The target is a WD repeat-containing protein from the cyanobacterial order Oscillatoriales.

Target sequence: MKKSKVGHNNPYDRSLQTLARAITLSEGDFSLILVRCNSPELREEILQKFKAEYPVEYQELALENFTDTLYSSINQNLNNRFPKALMVKSLESVNTLDKVLTTANLVRNNFLNFHFPLVLWVTDEIHKKLIRLAPDLQSWASSGISFEPKYA

Starting minibinder, 89 residues: GPAQKARIAELERENERLKLIGEAYREKVEESTDPRRRALYQIAADIIRNVRKAIIHEQMNGAPESAFRRAMALIERLFKLIEAVEALV

Co-folded model of the target and the binder:
């Protein structure tokens, strides 16, 4: 029995299709993909829909508030197993975010060891911090995907 | 339209070809004991990754086909250069 979700145009489908294509085209190599979403509640709703409706394999990593290095946190979470893609979320919860971003910029070449796309979920405020504090890492990023609340 | 659909399919084919070539160069890095050959193969893999990233950027941002064509032309010249350098080392 097939659930029909195709008969109702979802307001996020274009952005989700773009995200799915970006992940698929990035398979096998490191790529940094930025997704802007200011609402953690909307983000989780979007991720539930993405998992249910799009045939893209990925893992999720929610950062802890005590995270002090982005690369090491990801690397430890992977435990020597590379996913097809990794969604990193909850940057907004990190206590020392400024230091995490400046450190990520300094050691950015370590990310090239990840042979999969890294999808980084950011708020607009965090995106501005990334541009200011991690400009070299930011220069690697593919952006243009965002999700905003809808009035329906 | 049909022309845009054909262009997307071509881009996907070339991206898949580049993925496989990049994997082959990474394997050559692992297999080679000569540091000059290892450096050459690592550079090739790095360049391929950057071209694939440019393809992703253009897909997300709608960049013109001429940029894709220039990137592909550059990568083909790179392959010929790598072959020439391989013969020297």

The site on the target spans helical residues Thr18, Arg21, Ala22, Leu25, Ser26, Leu112, Ser139 and Trp140, strand residues Asp29 and Phe30, and loop residues Glu27, Gly28 and His115. Every structure and binding outcome here comes from computation rather than experiment. Each round swaps binder residues in the working design, the best version so far.

Binder Lys53 rests against target Trp140 and hydrogen-bonds to its backbone, while His57 grazes target Ser142. Does Lys53Ala/His57Phe bind less or more avidly than the starting design?

Result: Far less avidly, by prediction. The variant finds no reliable placement, and this round cannot apportion blame between the swaps.

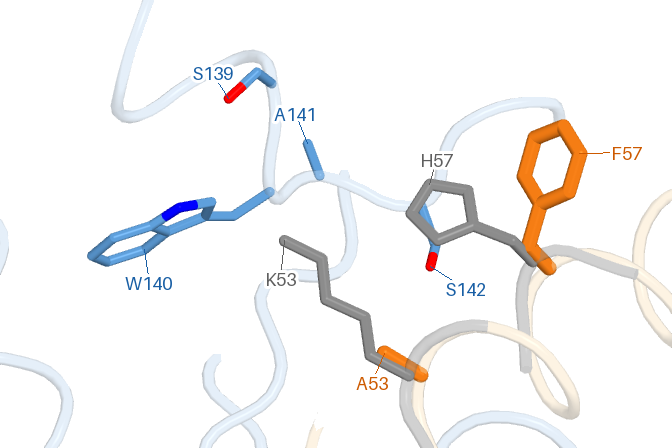
Lys53Ala/His57Phe near target Ser139, Trp140, Ala141 and Ser142, with old side chains gray, new ones orange and target residues blue. The close-ups each come from a single predicted structure, whose polar contacts are dashed; the text goes by what most predictions agree on, which may be fewer bonds.

How would Lys53Ala alone, removing the side chain that meets target Trp140, change the interaction?

Result: It likely wouldn't change predicted binding, so the starting design stays. Ala53 only brushes target Ser142, binder Gln59 loses its hydrogen bond to target Arg21, and binder Leu11 meets target Leu25. The lysine seems dispensable, which implicates His57Phe, alone or in combination, in the previous loss.

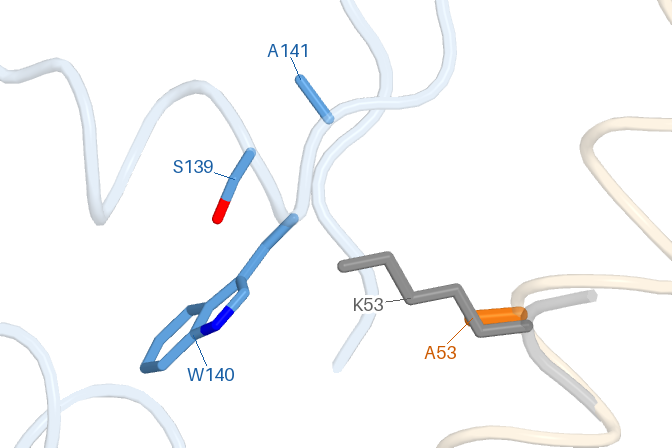
Lys53Ala near target Ser139, Trp140 and Ala141.

Binder Asn15 lies against target Leu25 and hydrogen-bonds to its backbone. Does Asn15Tyr do anything to binding at all?

Result: Yes, it greatly weakens predicted binding, and no convincing complex forms. A bulky ring probably cannot fit where the short amide reaches the backbone.

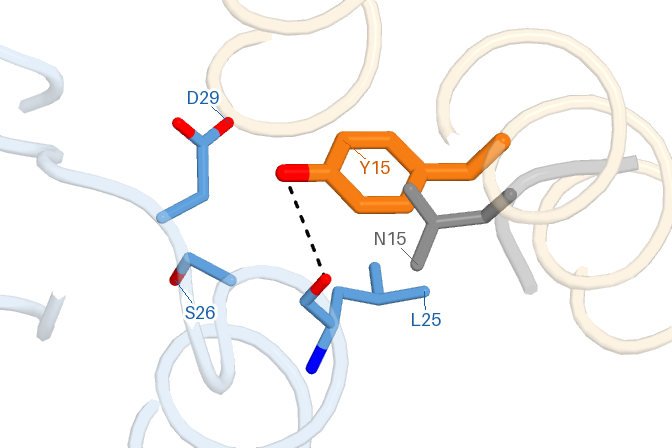
Asn15Tyr near target Leu25, Ser26 and Asp29.

Binder Lys19 forms a salt bridge with target Glu27, while Gln59 hydrogen-bonds to target Arg21 and touches Leu25. Does Lys19Arg/Gln59Leu bind less or more avidly?

Result: Far more avidly in the model, and it becomes the working design. Arg19 still touches Glu27 without the salt bridge, and Leu59 keeps only the Leu25 contact. Binder Met60 gains target Arg21 and Leu25, though some packing elsewhere is lost. Leucine may suit this nonpolar patch, but the round isolates neither swap.

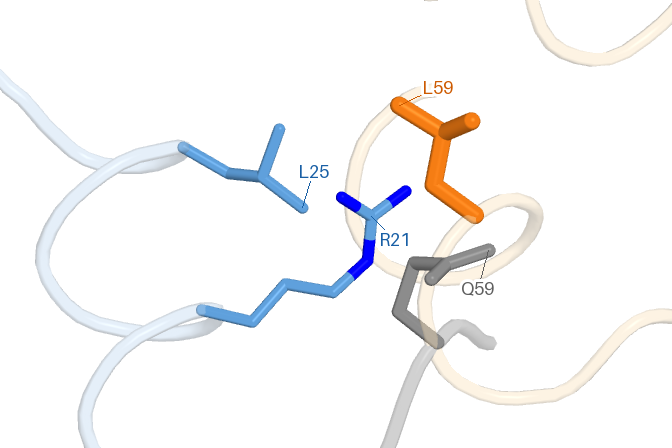
Gln59Leu near target Arg21 and Leu25.

Ser66, in the binder's third helix, has no lasting contact with the target. How would Ser66Glu change the interaction?

Result: Little change is predicted, and the swap is set aside. The glutamate also finds no partner on the target.

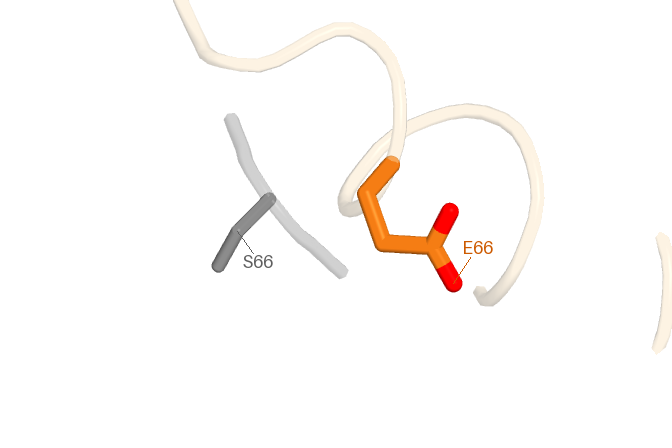
Ser66Glu, with no target residue near enough to show.

Binder Leu59 sits against target Leu25. Does Leu59Tyr affect binding?

Result: Yes, it sharply weakens computed binding. Tyrosine keeps the Leu25 contact and hydrogen-bonds to target Arg21, but binder Met60 loses touch with both. The new bond apparently cannot repay the disturbed packing next door.

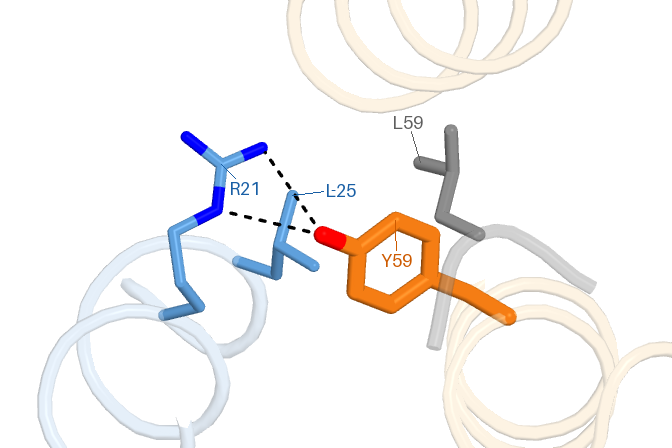
Leu59Tyr near target Arg21 and Leu25.

Ala67, in the binder's third helix, does not steadily touch the target. Does Ala67Gly bind less or more avidly?

Result: More avidly, by prediction, and the swap is kept. Gly67 also stays clear of the target, while binder Met60 gains target Thr18. The effect may be indirect; the contacts offer no clear explanation.

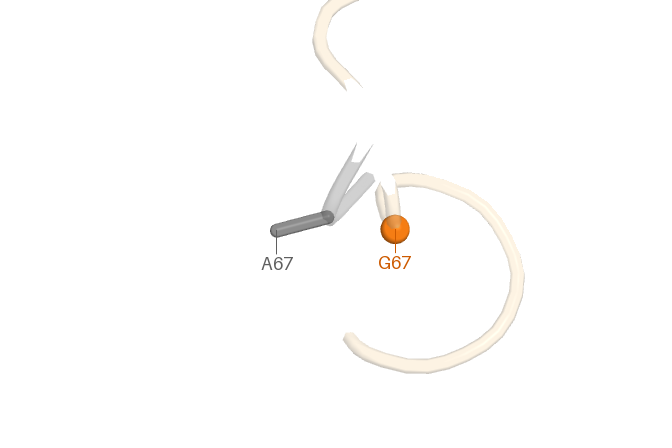
Ala67Gly, with no target residue close enough to draw.

Binder Arg52 hydrogen-bonds to the backbone of target Leu25 and Glu27 and pairs with Asp29's charge. Binder Met60 nestles among target Thr18, Arg21, Ala22 and Leu25. How would Arg52Asn/Met60Glu change the interaction?

Result: It would be expected to weaken it severely, and no dependable binding arrangement emerges. Asparagine lacks arginine's reach and charge, and glutamate brings charge to a largely nonpolar patch. Either could be responsible.

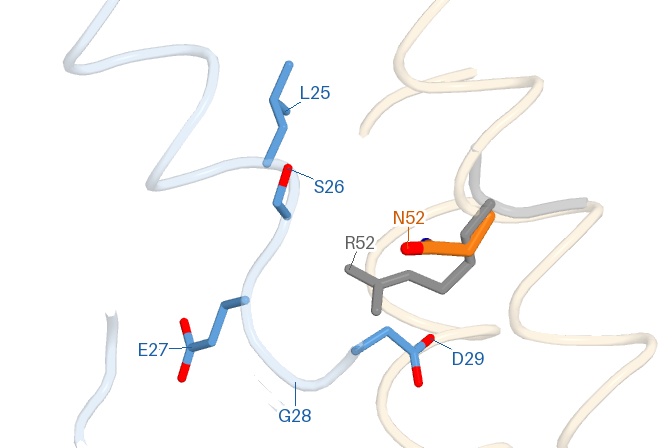
Arg52Asn, overlaid on the earlier design's pose, near target Leu25 through Asp29.

Binder Ile56 leans on target Leu25 and Ser26. Does Ile56Leu do anything to binding?

Result: Yes, predicted binding is much weaker. Leu56 keeps Leu25 but loses Ser26. Since the two side chains are equal in size, the fit probably depends on where they branch.

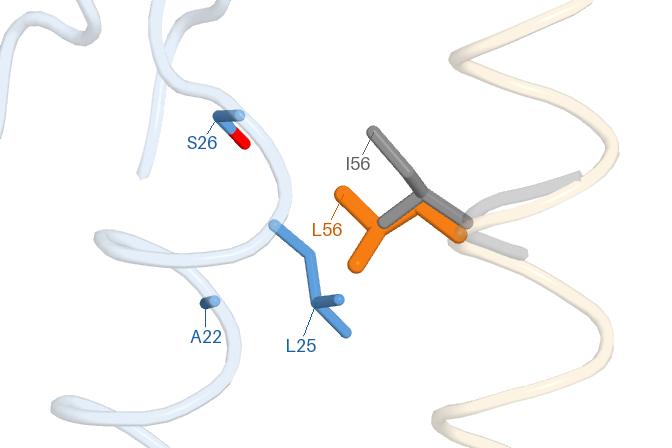
Ile56Leu near target Ala22, Leu25 and Ser26.

Binder Glu12 makes a salt bridge with target Arg21. Does Glu12Asp bind less or more avidly than the working design?

Result: About equally avidly in the model, so Glu12 stays. The shorter aspartate loses the bridge and just skims target Leu25, while the backbone of binder Leu59 gains a hydrogen bond to Arg21. The bridge appears either minor or replaceable.

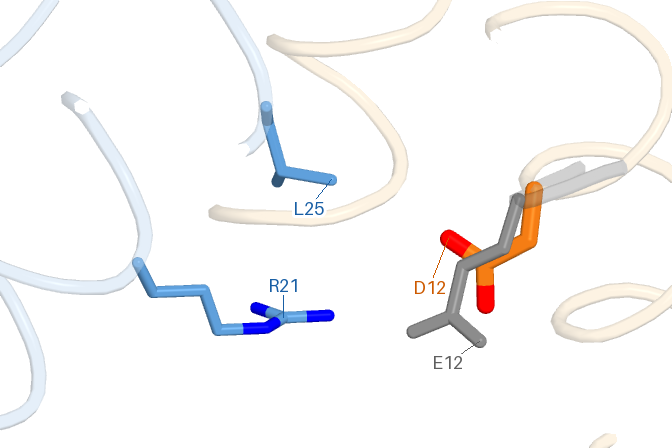
Glu12Asp near target Arg21 and Leu25.

How would Leu59Asp, replacing the leucine that rests on target Leu25, change the interaction?

Result: It would greatly weaken it, by prediction. Asp59 touches target Leu25 and forms a salt bridge with Arg21, while binder Met60 trades Arg21 for target Ser142. As with tyrosine, a polar link to Arg21 seems a poor substitute for leucine's fit. Stripping water from the charge may add to the cost.

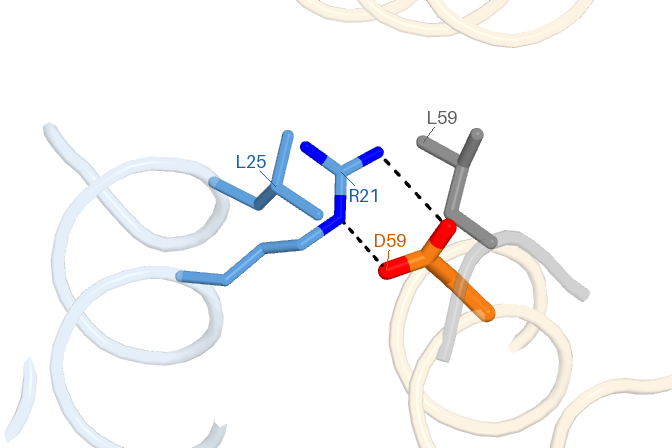
Leu59Asp near target Arg21 and Leu25.

Ile8, in the binder's first helix, only grazes target Arg21. Does Ile8Val do anything to binding at all?

Result: Not really, it is predicted to be neutral and is not kept. Valine makes the same glancing contact, suggesting that this edge position contributes little.

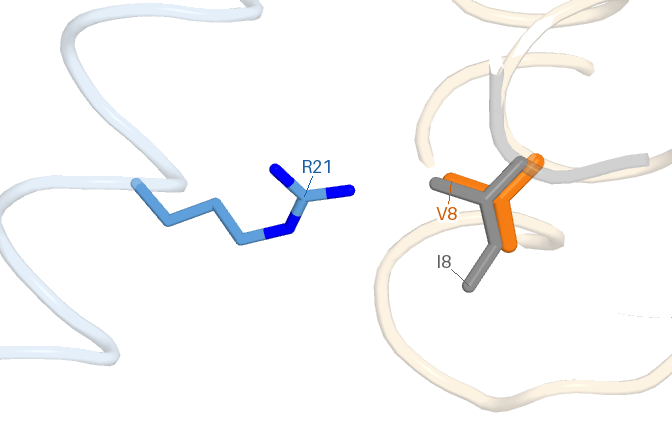
Ile8Val near target Arg21.

Does Glu12Phe, replacing the binder's salt-bridge partner for target Arg21, bind less or more avidly?

Result: Far less avidly, as computed. The ring lies against target Arg21, Thr24 and Leu25, and other packing appears, though binder Met60 loses Arg21. Aspartate gave up the bridge harmlessly, so bulk or the missing negative charge is the likelier cause. Added contacts need not mean a better fit.

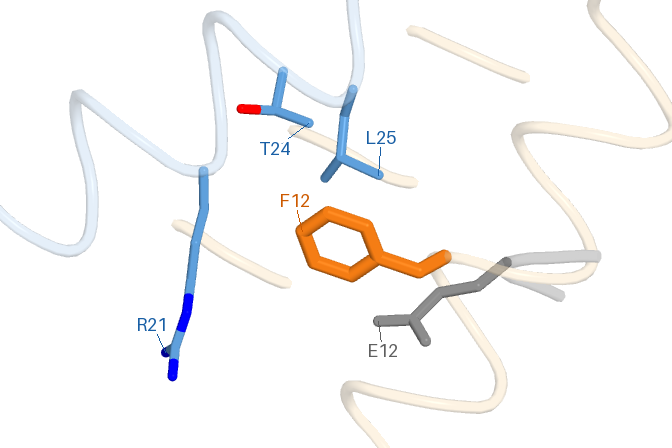
Glu12Phe near target Arg21, Thr24 and Leu25.

Binder Glu12 pairs with target Arg21, and binder Arg52 holds target Asp29 and the nearby backbone. How would Glu12His/Arg52Thr change the interaction?

Result: It would weaken it drastically in the model, leaving no trustworthy placement. Threonine is probably too short to rebuild arginine's bonds, but the histidine may share the blame.

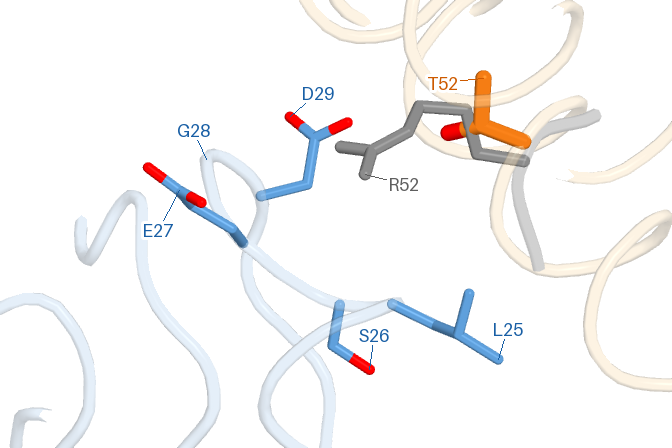
Arg52Thr, overlaid on the earlier design's pose, near target Leu25 through Asp29.

Binder Lys53 hydrogen-bonds to the backbone of target Trp140, and Met60 covers target Thr18, Arg21, Ala22 and Leu25. Does Lys53Thr/Met60Tyr affect binding?

Result: Yes, predicted binding falls steeply. Thr53 holds no stable contact, and Tyr60 retains only Ala22. Since alanine was tolerated at position 53, the rigid ring replacing flexible methionine is the stronger suspect, though it is not tested alone.

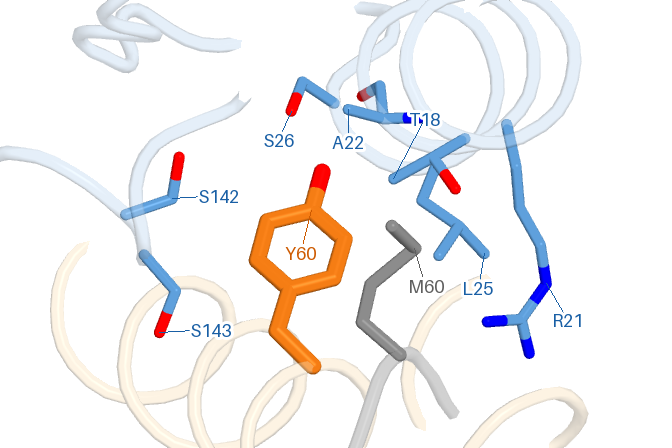
Met60Tyr near target Thr18, Arg21, Ala22, Leu25, Ser26, Ser142 and Ser143.

Ile47, in the binder's second helix, has no regular partner on the target. Does Ile47Gly bind less or more avidly?

Result: More avidly, by prediction, and it joins the working design. Gly47 has no partner either, so contacts do not explain the gain. Glycine usually destabilizes helices, making this hard to generalize.

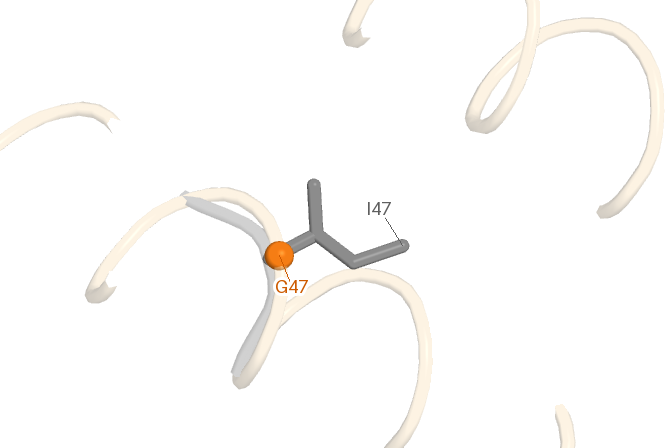
Ile47Gly, with no target residue near enough to show.

Binder Arg19 lies against target Glu27. How would Arg19Lys change the interaction?

Result: It likely wouldn't change predicted binding, so Arg19 stays. Lysine restores the salt bridge with Glu27 to no evident benefit. This suggests that Gln59Leu supplied most of the gain from Lys19Arg/Gln59Leu.

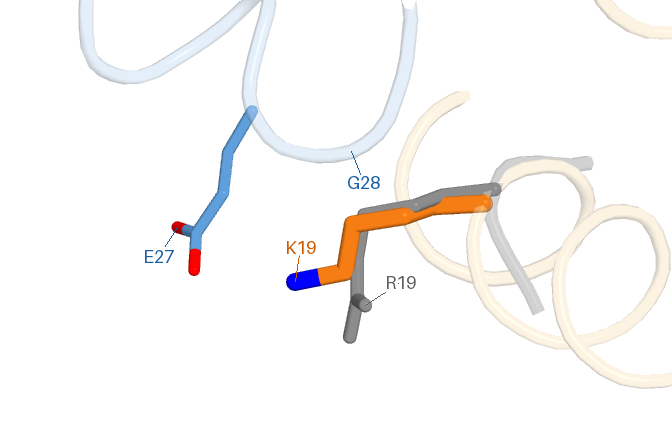
Arg19Lys near target Glu27 and Gly28.

The best design overall carries Lys19Arg/Ile47Gly/Gln59Leu/Ala67Gly. It is predicted to bind far better than the start, with a confidently modelled interface.

Final sequence: GPAQKARIAELERENERLRLIGEAYREKVEESTDPRRRALYQIAADGIRNVRKAIIHELMNGAPESGFRRAMALIERLFKLIEAVEALV

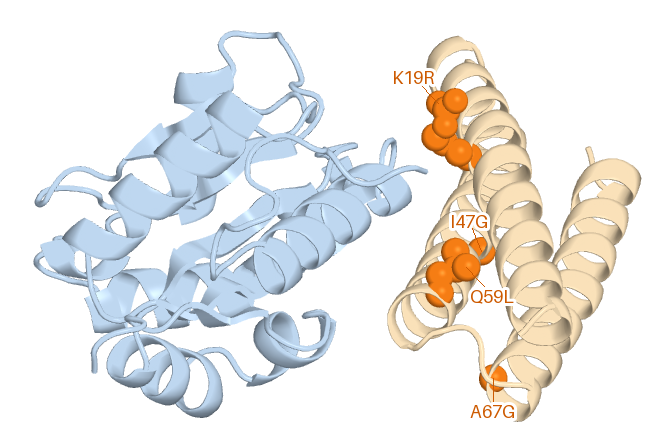
The final complex, with the target pale blue, the binder pale orange and side chains that differ from the start as orange spheres.

What does this target want from a binder? The predictions favor closely fitting nonpolar side chains against the target helix bearing Leu25: isoleucine at binder position 56, leucine at 59 and probably methionine at 60. Beside that patch, they favor a small hydrogen-bonding residue, Asn15, and probably the long, positive Arg52, which reaches the target's backbone and Asp29. The evidence for Arg52 and Met60 comes only from paired swaps. Binder Arg26 and Arg49 also meet target Asp29 but remain untested.

The predictions tolerate lysine or arginine at binder position 19, either acidic residue at 12, alanine at 53 and valine at 8. They favor glycine at 47 and 67 for unclear reasons. They disfavor the aromatic rings tried at 12, 15 and 59, and possibly those at 57 and 60, along with altered branching at 56 and giving up Leu59 for a polar bond to target Arg21.